The target, a TerB family tellurite resistance protein: MLSMFKRKKREAQAAVAVMTNRDLMQAVVFGAFYVAAADGDLSAAEMAKLEKLISNTPELKGFGPELGNTMDLAEKAFTEGGARILRQRAEKELADLAHSPSDAITVINIMLTIADEDGIGAEEMVILEKSAKIMGLNLKDYL

The starting nanobody: QVQLVESGGGLVQPGRSLRLSCAASGYTSGFPMKAWYRQAPGKQRELVASIFRRGSAYYADSVKGRFTISRDNGKNTVYLQMNSLKPEDTAVYYCNVGIGEYWGQGTQVTVSS

Structure prediction before any mutation:
């Protein structure tokens, strides 16, 4: 028989889970665009591939319009501010996961998957090492 | 000011099909995201399908394989093709154009023998 204290605790945990899920969604989107644009370019074909990957990511099921809006923001950060602005925004979103190891692991594995499609290049490796460090991970554990 | 008009709902027998449409007006940006939601009596509104800027689509598990979201690039219109309808699909269906706060009036879909 649950006490009122345990019910209140579950409600607080559910609220934290919702905030963590949005933080995860934002980090996945910006991390994905960040590593995809590692060479300073993000073509229409690459953006279409990112959209397909992100829209079908199991951890992001059910976000709907908010996921689409976040992808538009990431694209806009790149097209209006270049790789430097995209990097700055991505690093901010990745930092929000520093206290959520399971979410951070999800993000780094998605970024690794994107980077490793054509073999991980030098620019991508720099991004991946910094991203892992920001989230409190050691990249070597995930290579 | 954004206005959304849903149409195409009705009363149909189980196993039949309906095609919903949502036309948007007053919409000045190339806003990329379109979605269909539904709300059955006494239940919360749920996401049914989304279509993204470059044509990728998401479907709720309950409708996957039966429903298809699409759009007409030139008409600012989004569609939901609903095949193999079940009584559980009975709801008011709403479109949303990714702004989050603009909803259409809804169109009723009733699946009943």
């Amino acid at each position: 028989m649950l006490s009122m204290f345990k019910r209140k605790k579950r409600e607080a945990q559910a609220a934290v889970a919702v905030m963590t899920n949005r933080d995860l969604m934002q980090a996945v989107v910006f991390g994905a665009f960040y590593v995809a644009a590692a060479d300073g370019d993000l073509s229409a074909a690459e953006m279409a591939k990112l959209e397909k990957l992100i829209s079908n990511t199991p951890e992001l099921k059910g976000f709907g319009p908010e996921l689409g809006n976040t992808m538009d923001l990431a694209e806009k950060a790149f097209t209006e501010g270049g790789a430097r602005i995209l990097r700055q925004r991505a690093e901010k979103e990745l930092a929000d996961l520093a206290h959520s190891p399971s979410d951070a692991i999800t993000v780094i594995n998605i970024m690794l998957t994107i980077a490793d499609e054509d073999g991980i290049g030098a620019e991508e490796m720099v991004i991946l090492e910094k991203s892992a460090k920001i989230m409190g991970l050691n990249l070597k554990d995930y290579l | 000011q954004v206005q959304l008009v849903e149409s195409g709902g009705g009363l149909v027998q189980p196993g039949r099909s309906l095609r919903l449409s949502c036309a948007a007006s007053g919409y000045t940006s190339g806003f990329p995201m379109k979605a269909w939601y539904r709300q059955a009596p006494g239940k919360q509104r749920e996401l049914v399908a989304s279509i993204f800027r470059r044509g990728s689509a998401y479907y709720a598990d309950s409708v996957k394989g039966r429903f298809t979201i699409s759009r007409d690039n030139g008409k600012n219109t989004v569609y939901l093709q609903m095949n193999s309808l079940k009584p559980e699909d009975t709801a008011v269906y709403y479109c949303n154009v990714g702004i989050g706060e603009y909803w259409g009036q809804g169109t009723q879909v009733t699946v009943s023998s």

The site spanned target residues 44 to 75, two helical stretches joined by a loop from K61 to G64. The binder's CDR2 gathered around target E51 and formed salt bridges with D72 and E75, while CDR1 and framework side chains covered the loop and target P65. Numbering is sequential along each chain, with no antibody scheme applied. All structures and binding effects here were computed, so read them as predictions rather than measurements.

## Step 1: G55K

Binder G55, in CDR2, hydrogen-bonded through its backbone to target E51. With lysine there, affinity was predicted to fall far below that of the starting design. No reliable pose emerged, perhaps because this turn needs glycine's conformational freedom or lacks room for a side chain.

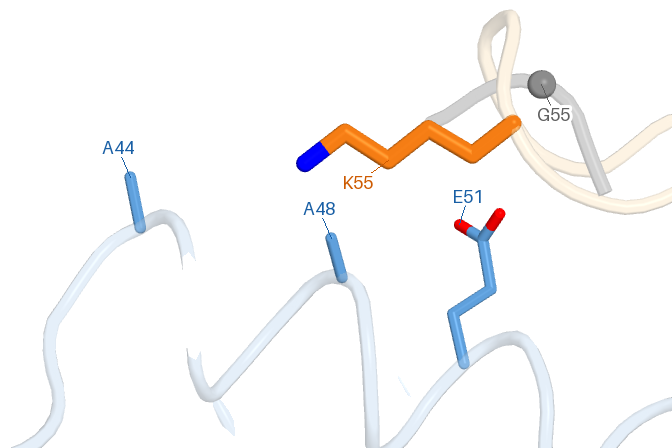
G55K laid onto the earlier pose near target A44, A48 and E51, with the old residue gray, the new one orange and the target's residues blue. The close-ups each come from a single predicted structure, whose polar contacts are dashed; the text follows the consensus of the predictions, so the two can differ.

## Step 2: R54Q

Binder R54 lay against target M47, A48 and E51, made a backbone hydrogen bond to E51 and paired with E75. The R54Q variant's affinity was estimated to be much lower than the working design's. Its placement was uncertain; glutamine is shorter and neutral, so losing the salt bridge is a likely cause.

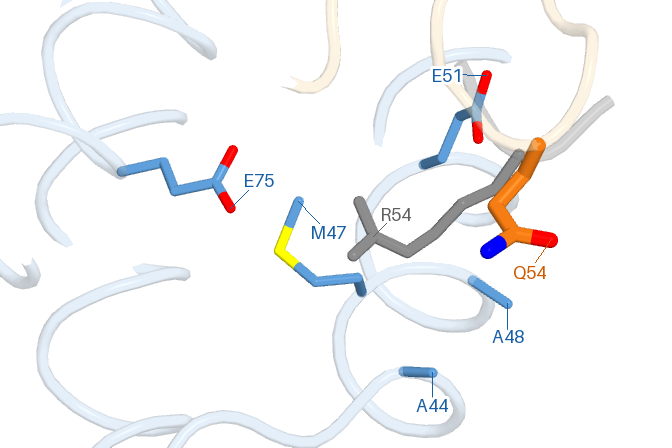
R54Q beside target A44, M47, A48, E51 and E75.

## Step 3: G98H

In CDR3, binder G98 made a backbone hydrogen bond to target N69. When the binder took on G98H, its predicted engagement was enhanced, and this became the working design. The hydrogen bond disappeared and H98 only grazed target P65, so the contacts do not readily explain the gain.

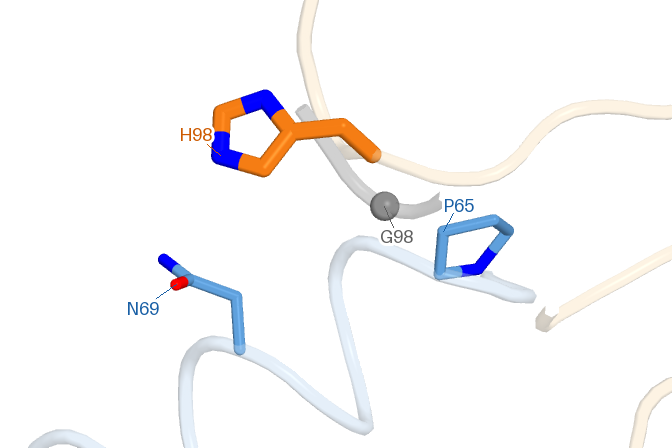
G98H beside target P65 and N69.

## Step 4: I99F

The next binder residue, I99, rested against target N69 in the working design. The I99F substitution severely compromised predicted affinity. No convincing complex formed, possibly because the larger, flat ring could not fit where the branched isoleucine had.

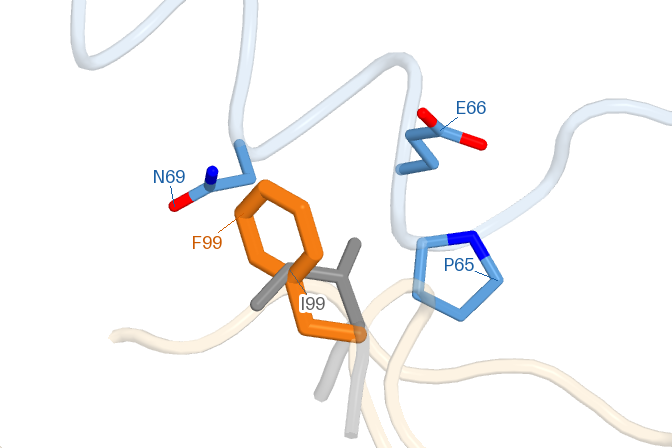
I99F laid onto the earlier pose, with target P65, E66 and N69.

## Step 5: R54A

R54A trimmed to a methyl group the binder arginine that lay along target M47, A48 and E51 and reached E75. Computed binding was sharply down against the working design. The pose was unresolved, and alanine presumably gave up most of the packing along with the charge.

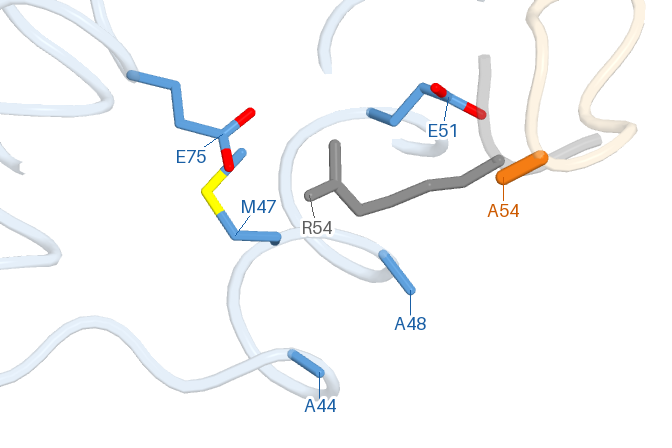
R54A laid onto the earlier pose, with target M47, A48, E51 and E75.

## Step 6: E101D

Binder E101, in CDR3, had no persistent contact with the target. According to the prediction, E101D made the binder worse at holding on. Aspartate kept the charge and likewise found no steady partner, leaving the loss unexplained by contacts.

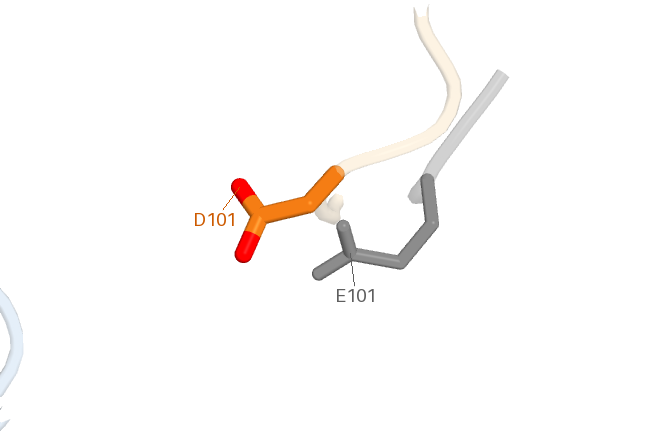
E101D with the old binder laid onto the new pose and no target residue near enough to draw.

## Step 7: S50P

Binder S50, early in CDR2, only brushed target G64. With S50P, affinity was expected to drop steeply, and the variant could not be placed reliably. Since there was little contact to lose, I suspect the backbone: proline removes an amide hydrogen and could distort the strand leading into the loop.

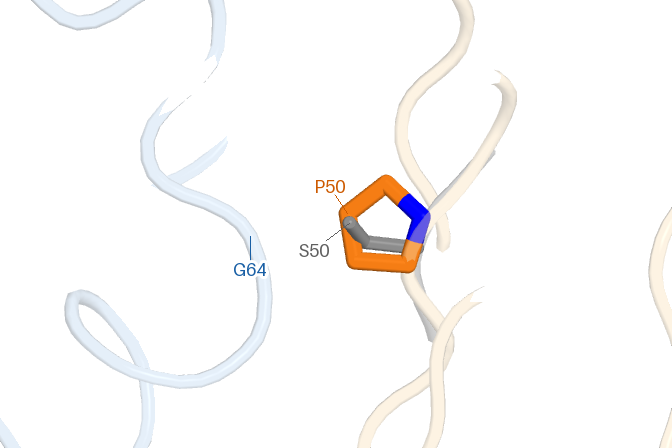
S50P laid onto the earlier pose, with target G64.

## Step 8: R54M

Methionine replaced binder R54, the residue spanning target M47, A48 and E51 and salt-bridged to E75. Estimated affinity was far below the working design's, with no dependable pose. Methionine is long and flexible but uncharged, which suggests that hydrophobic reach alone cannot stand in for arginine.

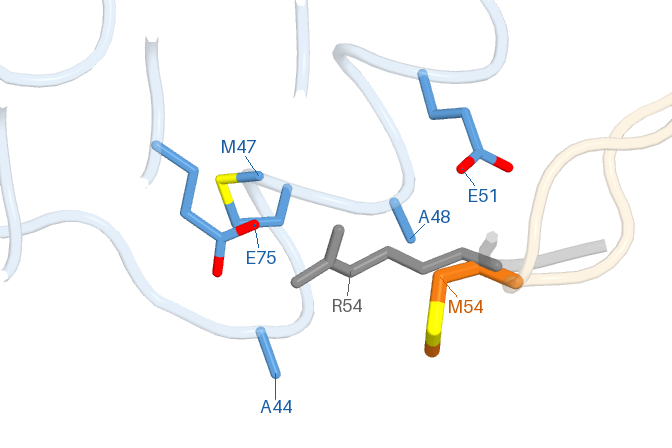
R54M laid onto the earlier pose, with target M47, A48, E51 and E75.

## Step 9: R53P

Binder R53 formed a salt bridge with target D72 and a backbone hydrogen bond to E51. Once the binder carried R53P, its modelled engagement was badly impaired. P53 made neither bond and just skimmed E51, and the working design's backbone hydrogen bond from binder A57 to target N56 also vanished. Proline has no charge or amide hydrogen to offer these acids, and it probably disturbed the wider loop.

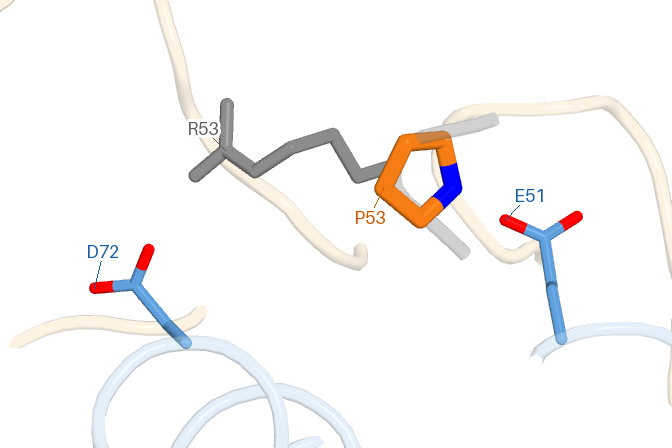
R53P beside target E51 and D72.

## Step 10: G55D

Aspartate took the place of binder G55, whose backbone bonded to target E51. The substitution heavily compromised predicted affinity and left no trustworthy pose. Repulsion from E51 may have contributed, but lysine had also fared badly, so loss of glycine's compactness or flexibility is the better shared explanation.

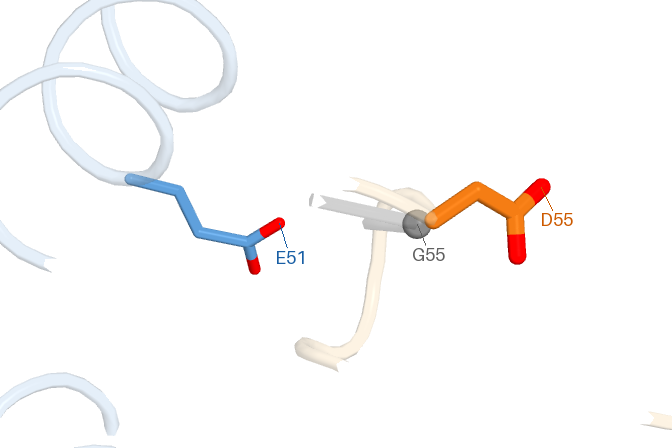
G55D laid onto the earlier pose, with target E51.

## Step 11: A35G

Binder A35, in CDR1, sat against target P65. With A35G, computed binding was far down relative to the working design, and the arrangement of the complex was uncertain. Removing the methyl group may have opened a gap beside the proline ring or loosened the binder's own strand.

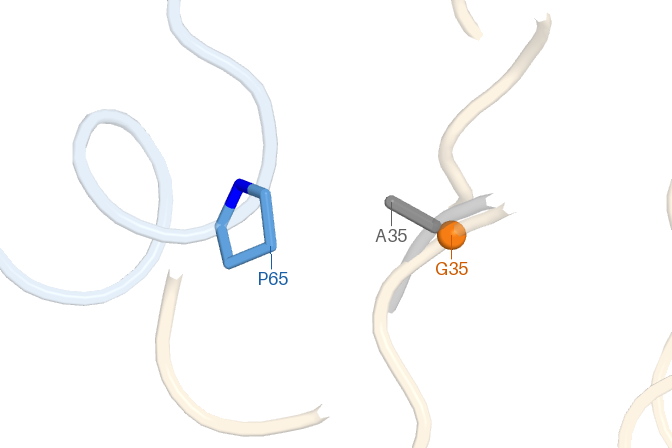
A35G laid onto the earlier pose, with target P65.

## Step 12: Y58T

Binder Y58, in CDR2, leaned on target K61. The prediction had Y58T making the binder much worse at holding the target, with no settled pose. An aromatic ring gives lysine's aliphatic stem a broad surface that threonine probably could not supply.

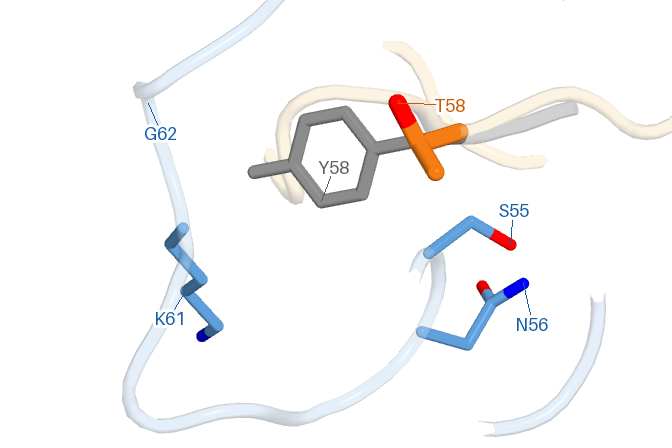
Y58T laid onto the earlier pose, with target S55, N56, K61 and G62.

## Step 13: N96W

Binder N96, in CDR3, made only glancing contact with target P65. On substitution to tryptophan, affinity was predicted to decrease greatly. The model gave no firm placement; the bulky indole may have crowded the residues already around P65.

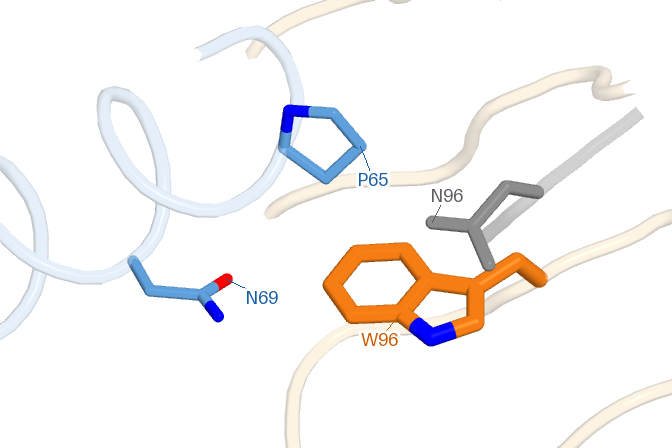
N96W beside target P65 and N69.

## Step 14: R54N

R54N put a short amide where the binder's arginine had contacted target M47, A48, E51 and E75. This variant's affinity was estimated to be much lower than the working design's, and its pose was unreliable. Like glutamine, alanine and methionine, asparagine cannot form the E75 salt bridge, pointing to a need for positive charge with long reach.

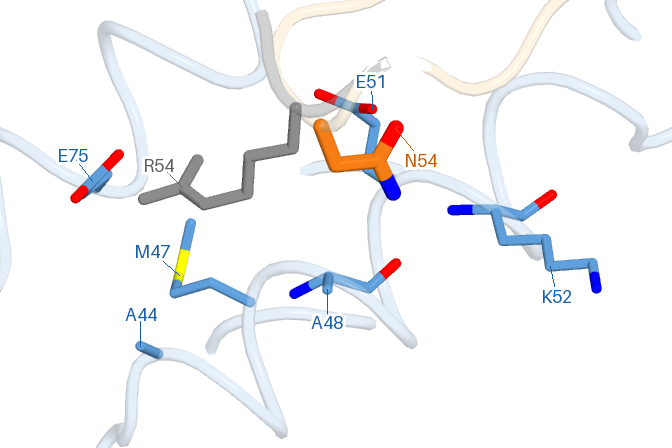
R54N laid onto the earlier pose, with target M47, A48, E51, K52 and E75.

## Step 15: F52T

Binder F52 nestled among target E51, S55, L67, G68 and M71, touching both helices. With F52T in the binder, predicted engagement was greatly impaired, and no credible pose remained. A small polar side chain probably left that space unfilled.

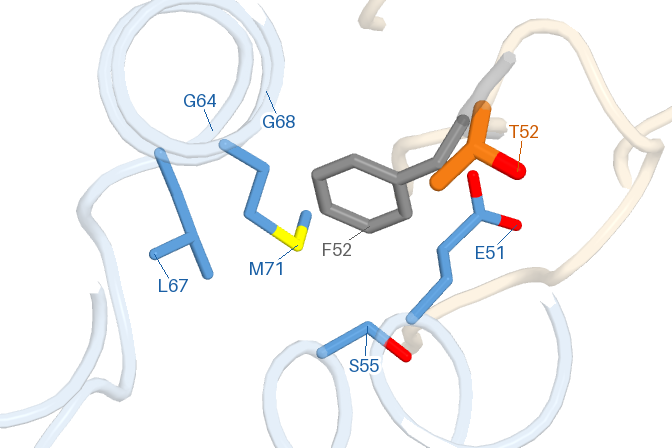
F52T laid onto the earlier pose, with target E51, S55, L67, G68 and M71.

## Step 16: M33A

Binder M33, in CDR1, had lain against target G64 and P65 at the start but had no steady contact in the working design. The M33A substitution boosted predicted affinity and was kept. A33 now packed against P65, suggesting that a compact methyl group fitted beside the ring better than a long, mobile chain.

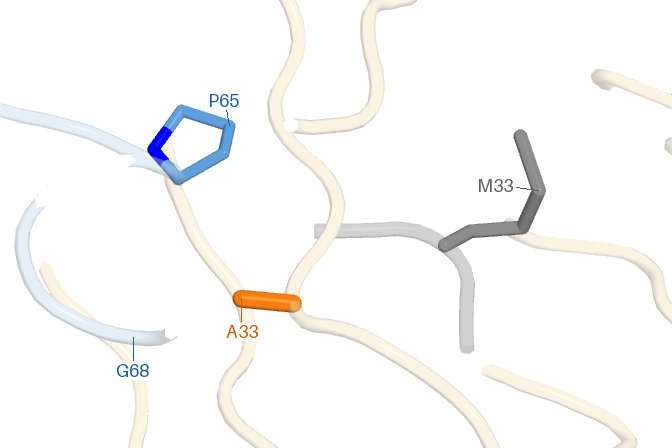
M33A with the old binder laid onto the new pose, beside target P65 and G68.

## The final design

The best design carried M33A/G98H and ranked far above the start in predicted binding, with a confidently modelled interface. In it, binder H98 packed against both target P65 and N69.

Its sequence: QVQLVESGGGLVQPGRSLRLSCAASGYTSGFPAKAWYRQAPGKQRELVASIFRRGSAYYADSVKGRFTISRDNGKNTVYLQMNSLKPEDTAVYYCNVHIGEYWGQGTQVTVSS

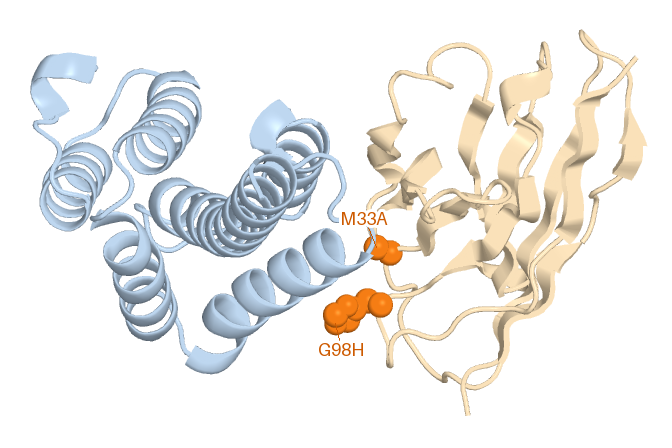
The whole final complex, with the target pale blue, the binder pale orange and the M33A/G98H side chains as orange spheres.

## What the target wants

The predictions favor a CDR2 that cradles target E51 with backbone hydrogen bonds from binder residues 53 to 56, keeping glycine at 55. They favor a large aromatic at binder 52 between the helices, arginines at 53 and 54 facing target D72 and E75, and a ring at binder 58 against target K61. Binder Y37, L47, S56, A57 and D61 also made contacts but were never varied.

Around target P65, the models prefer a close fit: alanines at binder 33 and 35 and histidine at 98, with isoleucine at 99 nearby. They disfavor large aromatics at binder 96 or 99, glycine at 35, proline at 50 or 53, charged side chains at 55 and neutral replacements at 54. Even without a steady target contact, binder 101 is predicted to do better as glutamate than as aspartate.